Designing a minibinder for AdhR

The target is AdhR, a bacterial helix-turn-helix transcriptional regulator, and the sequence used may represent just one domain. The site is a largely helical surface with both hydrophobic and charged side chains.

Target sequence: MSKSYSIGEVATMTKLSIPTIRYYDKEGLIPELKKDASGARCFDDQNLGALEMIECLKTAGMSIKDIKTFMQWNLEGDTTLKKRRDFFDQLHVTVLAQMAAYNEPR

The starting binder has 88 residues and no reliably modelled position on the target: MKKEISIKIIKELFEELKKLLKEVKKLPKESGEDKSLAYLLRALDYYLYDIEKLINEEDDEEINKIIAKRIKELIKQLKKMKKRLESE

Here is the predicted structure of the unmutated complex.
Amino acid sequence: MSKSYSIGEVATMTKLSIPTIRYYDKEGLIPELKKDASGARCFDDQNLGALEMIECLKTAGMSIKDIKTFMQWNLEGDTTLKKRRDFFDQLHVTVLAQMAAYNEPR
Amino acid sequence: MKKEISIKIIKELFEELKKLLKEVKKLPKESGEDKSLAYLLRALDYYLYDIEKLINEEDDEEINKIIAKRIKELIKQLKKMKKRLESE
Repeated sequence: MSKSYSIGEVATMTKLSIPTIRYYDKEGLIPELKKDASGARCFDDQNLGALEMIECLKTAGMSIKDIKTFMQWNLEGDTTLKKRRDFFDQLHVTVLAQMAAYNEPR
Repeated sequence: MKKEISIKIIKELFEELKKLLKEVKKLPKESGEDKSLAYLLRALDYYLYDIEKLINEEDDEEINKIIAKRIKELIKQLKKMKKRLESE
């Protein structure tokens, strides 16, 4: 039996603000997000995984547009790997810079 | 011949990178930095997944050189991060 979570429960579980979660949904970043009969968002475990992935990519410095493209390609699987190569450079530069910043002496 | 050697070297580097990432993830972290660092390390997981697919599906010499350089840069930073976390 799949578990369904309200947006408030998701915000607590992910430590994301409700406006942030709504923004991600508005931008189309959360694939297959369902709504109940009243129109309220119903998150499943796959949607929680998507939110975590979005946060990781955003922290790595990817734009919302690029994150949306990546999430779509990731949903399609390995057949999109060549298309994802164009994001490879941006992700590397950003992740490397953040690692270097963490490793700087204090 | 040169391509085979380059691919073997890249795969060895990639395995070292994966091992280092696992080790860094297991080290204790200060609570004030845990969320940002955790997200960064998870972003590395996604990056490594893409690198692995590129290594296995692409045999372009120019791309392989870029991949090898990038893996070495990540290994360098992970080793620094590991040393910092172990000393604290």

All structures and binding effects here are computed estimates, and none has been tested experimentally. Each candidate makes one or more substitutions in the baseline, the best binder so far.

1. Does the L78I substitution tend to improve or spoil binding? It is predicted to do neither. Ile78, in the binder's third helix, rests against target Met99, a reasonable hydrophobic pairing. The starting design offers no dependable contacts for comparison, and it remains the baseline.

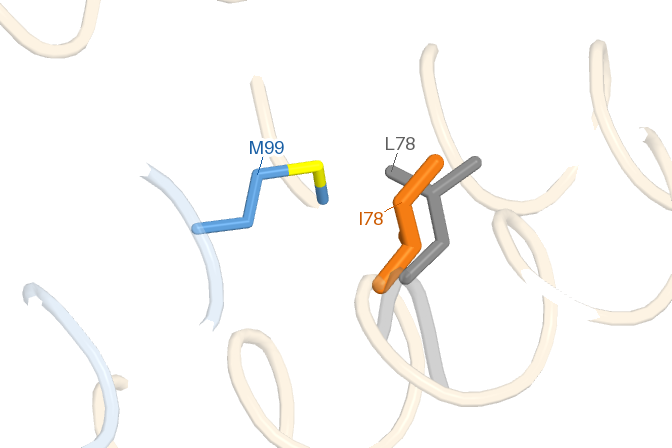
L78I beside target Met99, with the old side chain gray, the new one orange and target residues blue. Each close-up shows one of several predicted models, with close polar atoms joined by dashes; the text goes by what most predictions agree on, which may be fewer bonds.

2. Does the L74N candidate bind less well than the baseline? No, it is predicted to bind better. The binder now takes a defined position, with Asn74 in the third helix hydrogen bonding to target His92 and packing against Leu96. Leucine cannot make that side-chain bond, which may help orient the helix. L74N is kept.

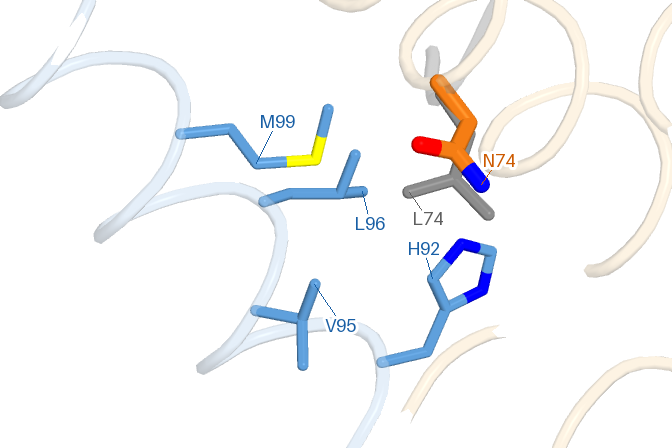
L74N with target His92, Val95, Leu96 and Met99.

3. Do Y39E, Y46I, Q77Y and L78M together improve binding? No, predicted binding declines sharply, and the binder's placement becomes uncertain. In the baseline's second helix, Tyr39 touches target Thr59, and Tyr46 covers Met53 and Cys56. In its third, Gln77 hydrogen bonds to target Asn103 and packs against Met99 and Ala100, while Leu78 also meets Met99. Disturbing both helices may remove too much support, but no single substitution can be blamed, and all are dropped.

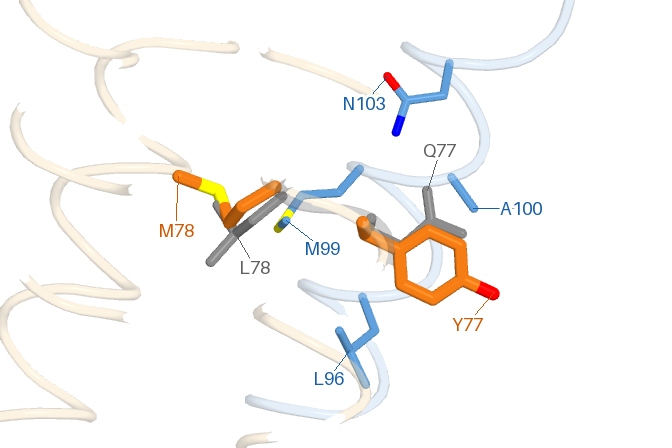
Q77Y and L78M with target Leu96, Met99, Ala100 and Asn103.

4. What is the predicted effect of N74Y on binding? Improvement. Tyrosine preserves the hydrogen bond to target His92 and extends packing from Leu96 to His92 and Met99. A large ring with a polar tip seems to suit this mixed patch. Binder Arg70 and Met81 also gain contacts, while Leu44 and Tyr47 lose some. Tyr74 enters the baseline.

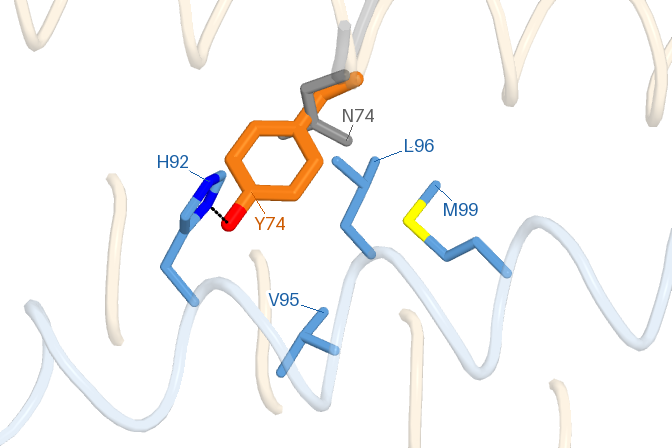
N74Y with target His92, Val95, Leu96 and Met99.

5. Does combining R42K, R70S, Y74D and R84E help or hurt binding? It is predicted to hurt. Binder positions 42 and 70 lose their salt bridges to target Glu52 and Asp89, respectively. Asp74 still hydrogen bonds to target His92 but no longer reaches Leu96 or Met99, and Glu84 gives up arginine's hold on Tyr102. Any of these losses could contribute, and the set is discarded.

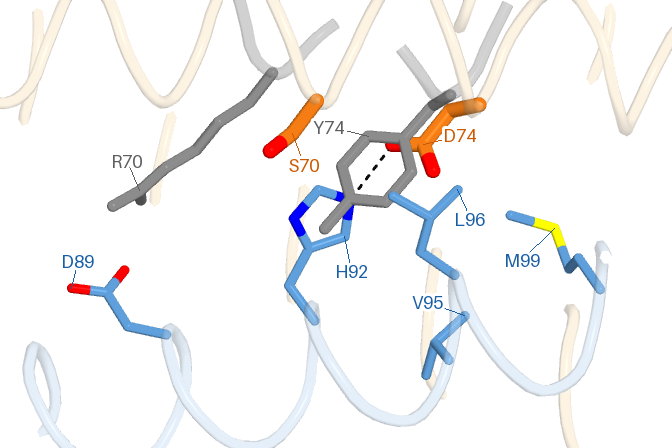
Y74D and R70S with target Asp89, His92, Val95, Leu96 and Met99.

6. Does the M81I candidate bind less well than the baseline? No, it is expected to bind about as well. This third-helix position loses contact with target Met99 but keeps its packing on Tyr102 and a backbone hydrogen bond with Asn103. A new bond from binder Asp34 to target Tyr102 may compensate. Met81 stays.

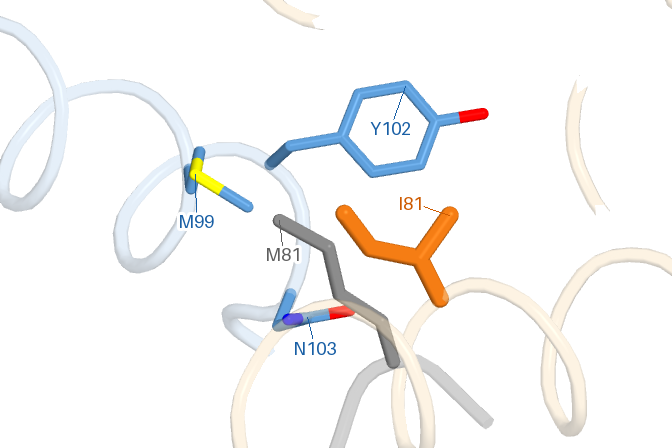
M81I with target Met99, Tyr102 and Asn103.

7. Compared with the baseline, does R84K improve binding? No, predicted binding is on a par. Near the end of the third helix, lysine does what arginine does, lying against target Tyr102 and hydrogen bonding to its backbone. Both are long and positively charged, and the baseline is unchanged.

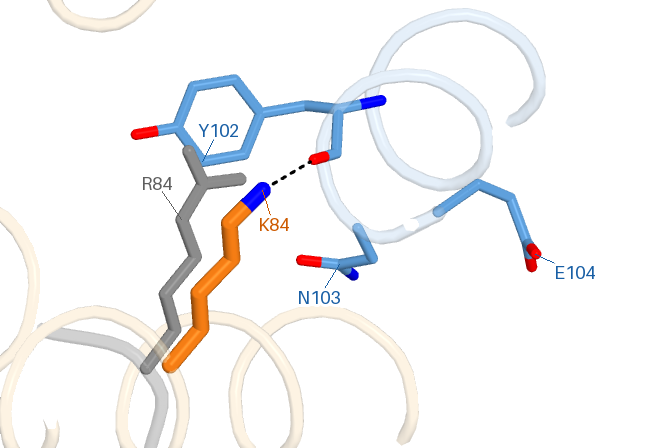
R84K with target Tyr102, Asn103 and Glu104.

8. What consequence does R84L have for binding? Essentially none is predicted. Leucine trades the contacts with target Tyr102 for packing on Asn103, and binder Met81 loses its backbone hydrogen bond. The polar contact at position 84 therefore seems dispensable, though leucine is not adopted.

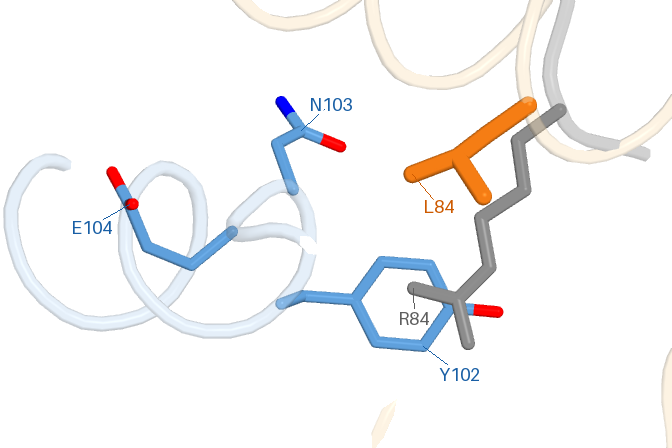
R84L with target Tyr102, Asn103 and Glu104.

9. Does L85Q tend to strengthen or weaken binding? The prediction shows neither. Leu85, late in the third helix, only grazes target Tyr102, and glutamine finds no lasting partner. There is probably little to lose at this edge, and Leu85 remains.

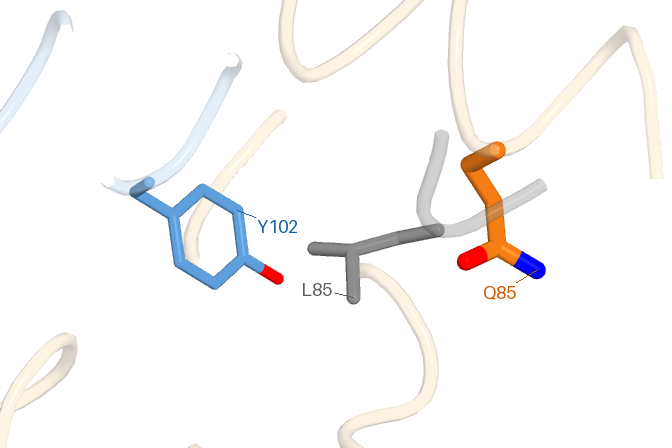
L85Q beside target Tyr102.

10. Does the L37Y candidate bind less well than the baseline? Yes, it is predicted to. Both side chains reach from the second helix to target Tyr102, but other contacts rearrange: binder Tyr39 moves from target Thr59 to Glu52, and binder Met81 loses its backbone bond with Asn103. The bulkier ring may shift how the binder sits, and it is rejected.

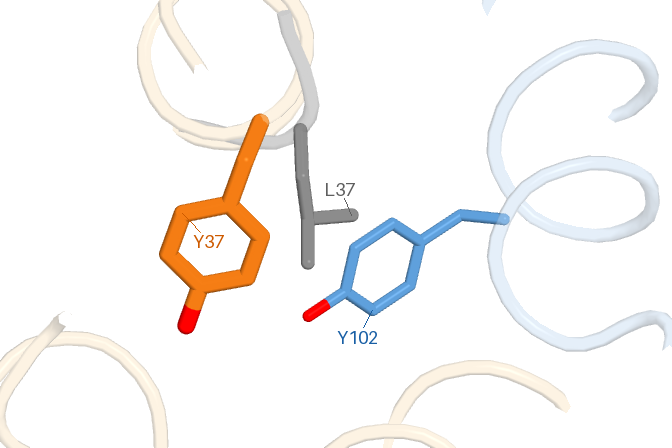
L37Y beside target Tyr102.

11. Does R42K alone improve on the baseline? No, computed binding is comparable. Lysine in this second-helix position packs against target Glu52 and Cys56 without arginine's salt bridge to Glu52. That bridge appears nonessential, so its loss alone is unlikely to explain candidate 5. Arg42 stays.

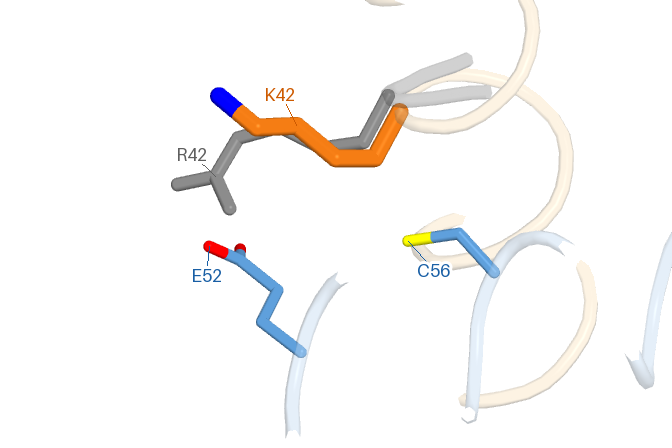
R42K with target Glu52 and Cys56.

12. How is A43V predicted to affect binding? Improvement. Like alanine, valine packs from the second helix against target Cys56, and neighbouring binder Leu44 now reaches target Met99. The slightly larger hydrophobic side chain plausibly fills the space more snugly. Val43 is carried forward.

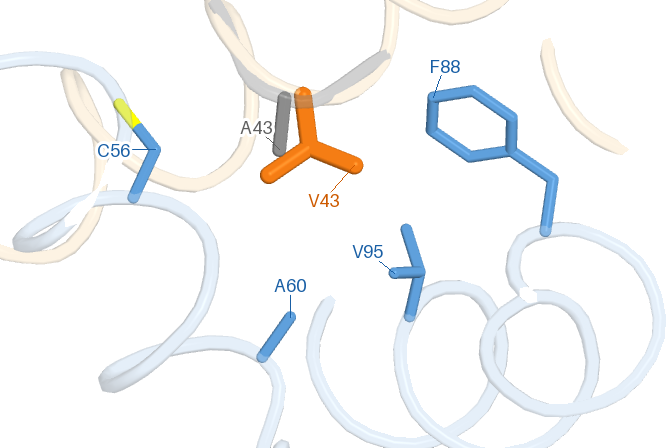
A43V with target Cys56, Ala60, Phe88 and Val95.

13. With Val43 present, does M81I improve or spoil binding? Neither, according to the prediction. Isoleucine this time keeps all of methionine's contacts, with target Met99, Tyr102 and Asn103. Either hydrophobic side chain seems adequate, and the baseline retains methionine.

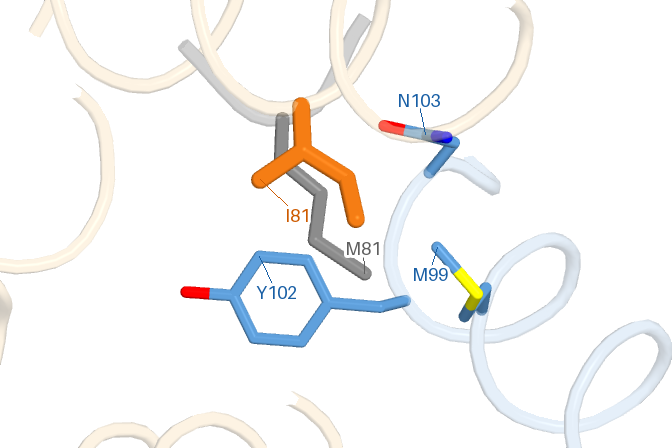
M81I with target Met99, Tyr102 and Asn103.

14. Does the candidate with E57Q and R84K bind less well than the baseline? No, modelled binding is better. Glu57 in the second helix puts a negative charge near target Asp78, whereas neutral glutamine just brushes Asp78 and Leu81. Lys84 keeps the bond to the backbone of target Tyr102 but loses the packing. Since R84K makes little difference in candidate 7, relief of repulsion is the likelier explanation, although E57Q is never tried alone. Both are kept.

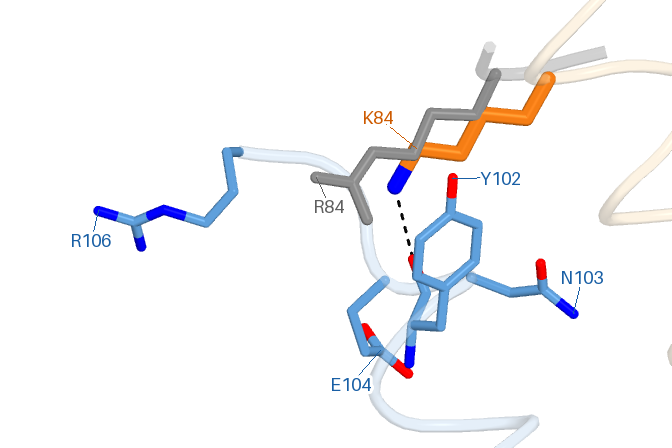
R84K with target Tyr102, Asn103, Glu104 and Arg106.

15. Do D34N and E88M improve binding over the baseline? No, the two designs are predicted to be about level. Neither binder position 34 in the second helix nor 88 in the terminal loop contacts the target consistently, before or after. Removing their charges apparently matters little, and the pair is set aside.

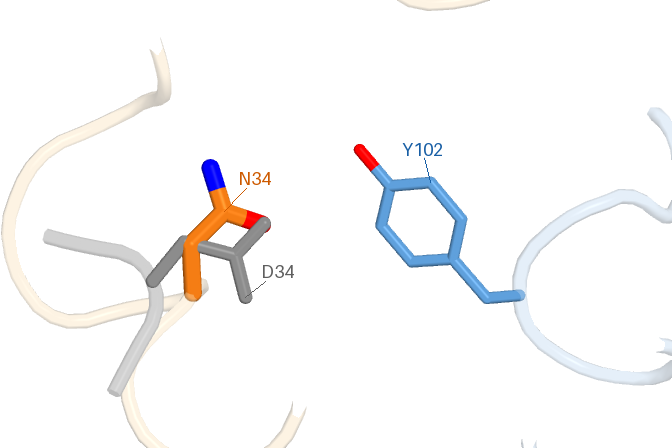
D34N near target Tyr102.

16. What is the predicted binding consequence of L54Y? Practically none. Leucine in the second helix touches target Arg85, while tyrosine adds a hydrogen bond to it and packing on Leu81 and Lys82. However, binder Glu58 loses its salt bridge to target Lys82, which may cancel the gain. Leu54 remains.

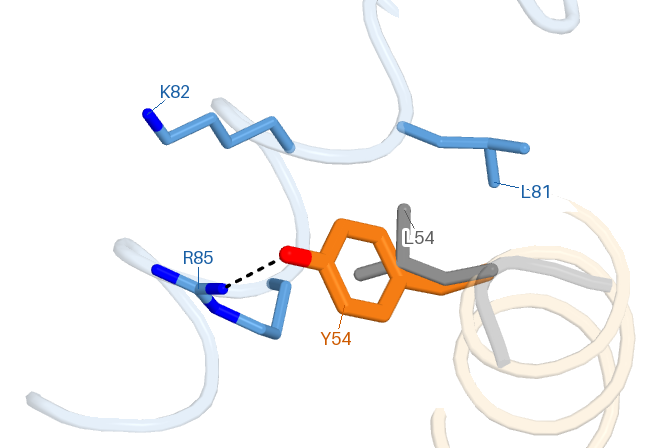
L54Y with target Leu81, Lys82 and Arg85.

17. On the present baseline, does L37Y help or hurt binding? It is again predicted to hurt. Contact with target Tyr102 persists, but binder Asp50, farther along the helix, no longer packs against target Phe88. This too suggests that the ring disturbs the overall fit, so Leu37 stays.

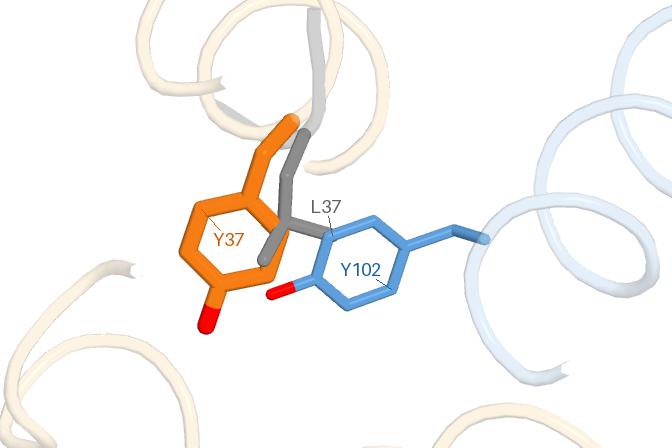
L37Y beside target Tyr102.

18. Does the D50V candidate bind less well than the baseline? Yes, predicted binding is weaker. Valine preserves the second helix's packing on target Leu81 and Phe88 and adds Arg85, but it cannot form aspartate's salt bridge with target Arg84. Extra packing seems a poor exchange for a negative charge beside these arginines. Asp50 is retained.

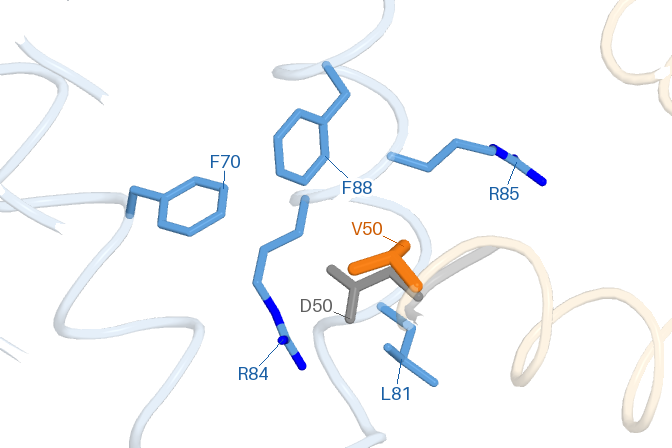
D50V with target Phe70, Leu81, Arg84, Arg85 and Phe88.

19. Do Y39H, L44V, R70H and E88M together improve binding? Yes, predicted binding improves. His39 keeps tyrosine's packing on target Glu55, Cys56 and Thr59 and adds a hydrogen bond to Thr59. Val44 gives up target Met99 and only skims Val95, which binder Tyr74 now packs against. His70 stays on target Asp89 and His92 without the salt bridge, and Met88 has no regular contact. The new bond and packing may outweigh the losses, but the contributions cannot be separated. All four are kept.

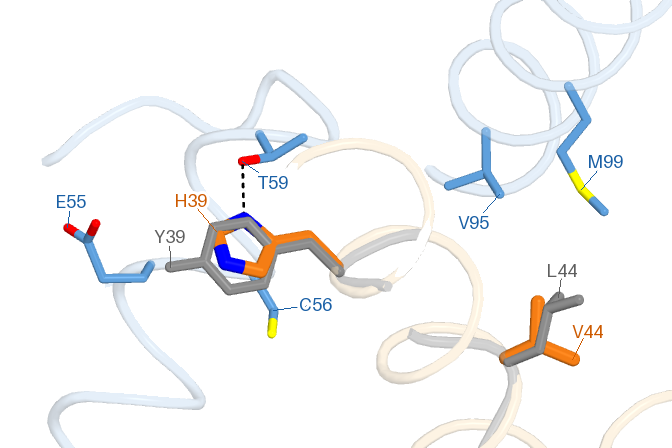
Y39H and L44V with target Glu55, Cys56, Thr59, Val95 and Met99.

Candidate 19 is the best overall, with a confidently modelled interface and far better predicted binding than the starting design. It carries Y39H, A43V, L44V, E57Q, R70H, L74Y, R84K and E88M.

Final sequence: MKKEISIKIIKELFEELKKLLKEVKKLPKESGEDKSLAHLLRVVDYYLYDIEKLINQEDDEEINKIIAKHIKEYIKQLKKMKKKLESM

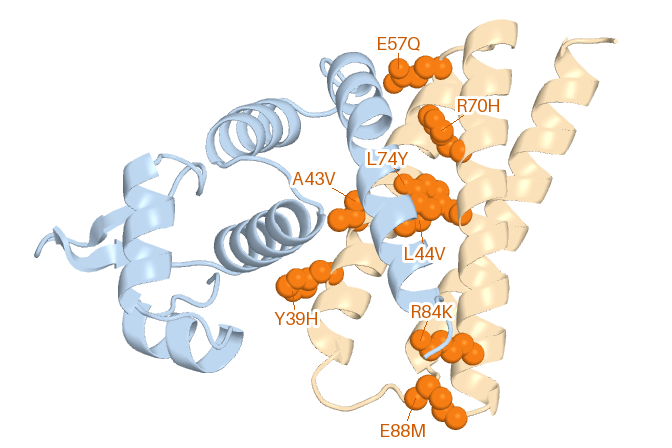
The final complex, with the target pale blue, the binder pale orange and side chains that differ from the start shown as orange spheres.

What does AdhR want from a binder? The predictions favor two helices that combine hydrophobic packing with well-placed polar groups. On the binder's second helix, they favor valine at 43 against target Cys56, aspartate at 50 opposite target Arg84 and, more tentatively, a neutral residue at 57 near target Asp78. On the third, they favor tyrosine at 74, covering target Val95, Leu96 and Met99, with hydrophobic neighbours at 78 and 81. Binder His39, Tyr46 and Gln77 also carry the modelled interface, although they are never varied singly.

Binder positions 42, 84 and 85 tolerate some change. The predictions argue against tyrosine at 37, against trading the charge at 50 for hydrophobic contact, and against stripping several established contacts at once.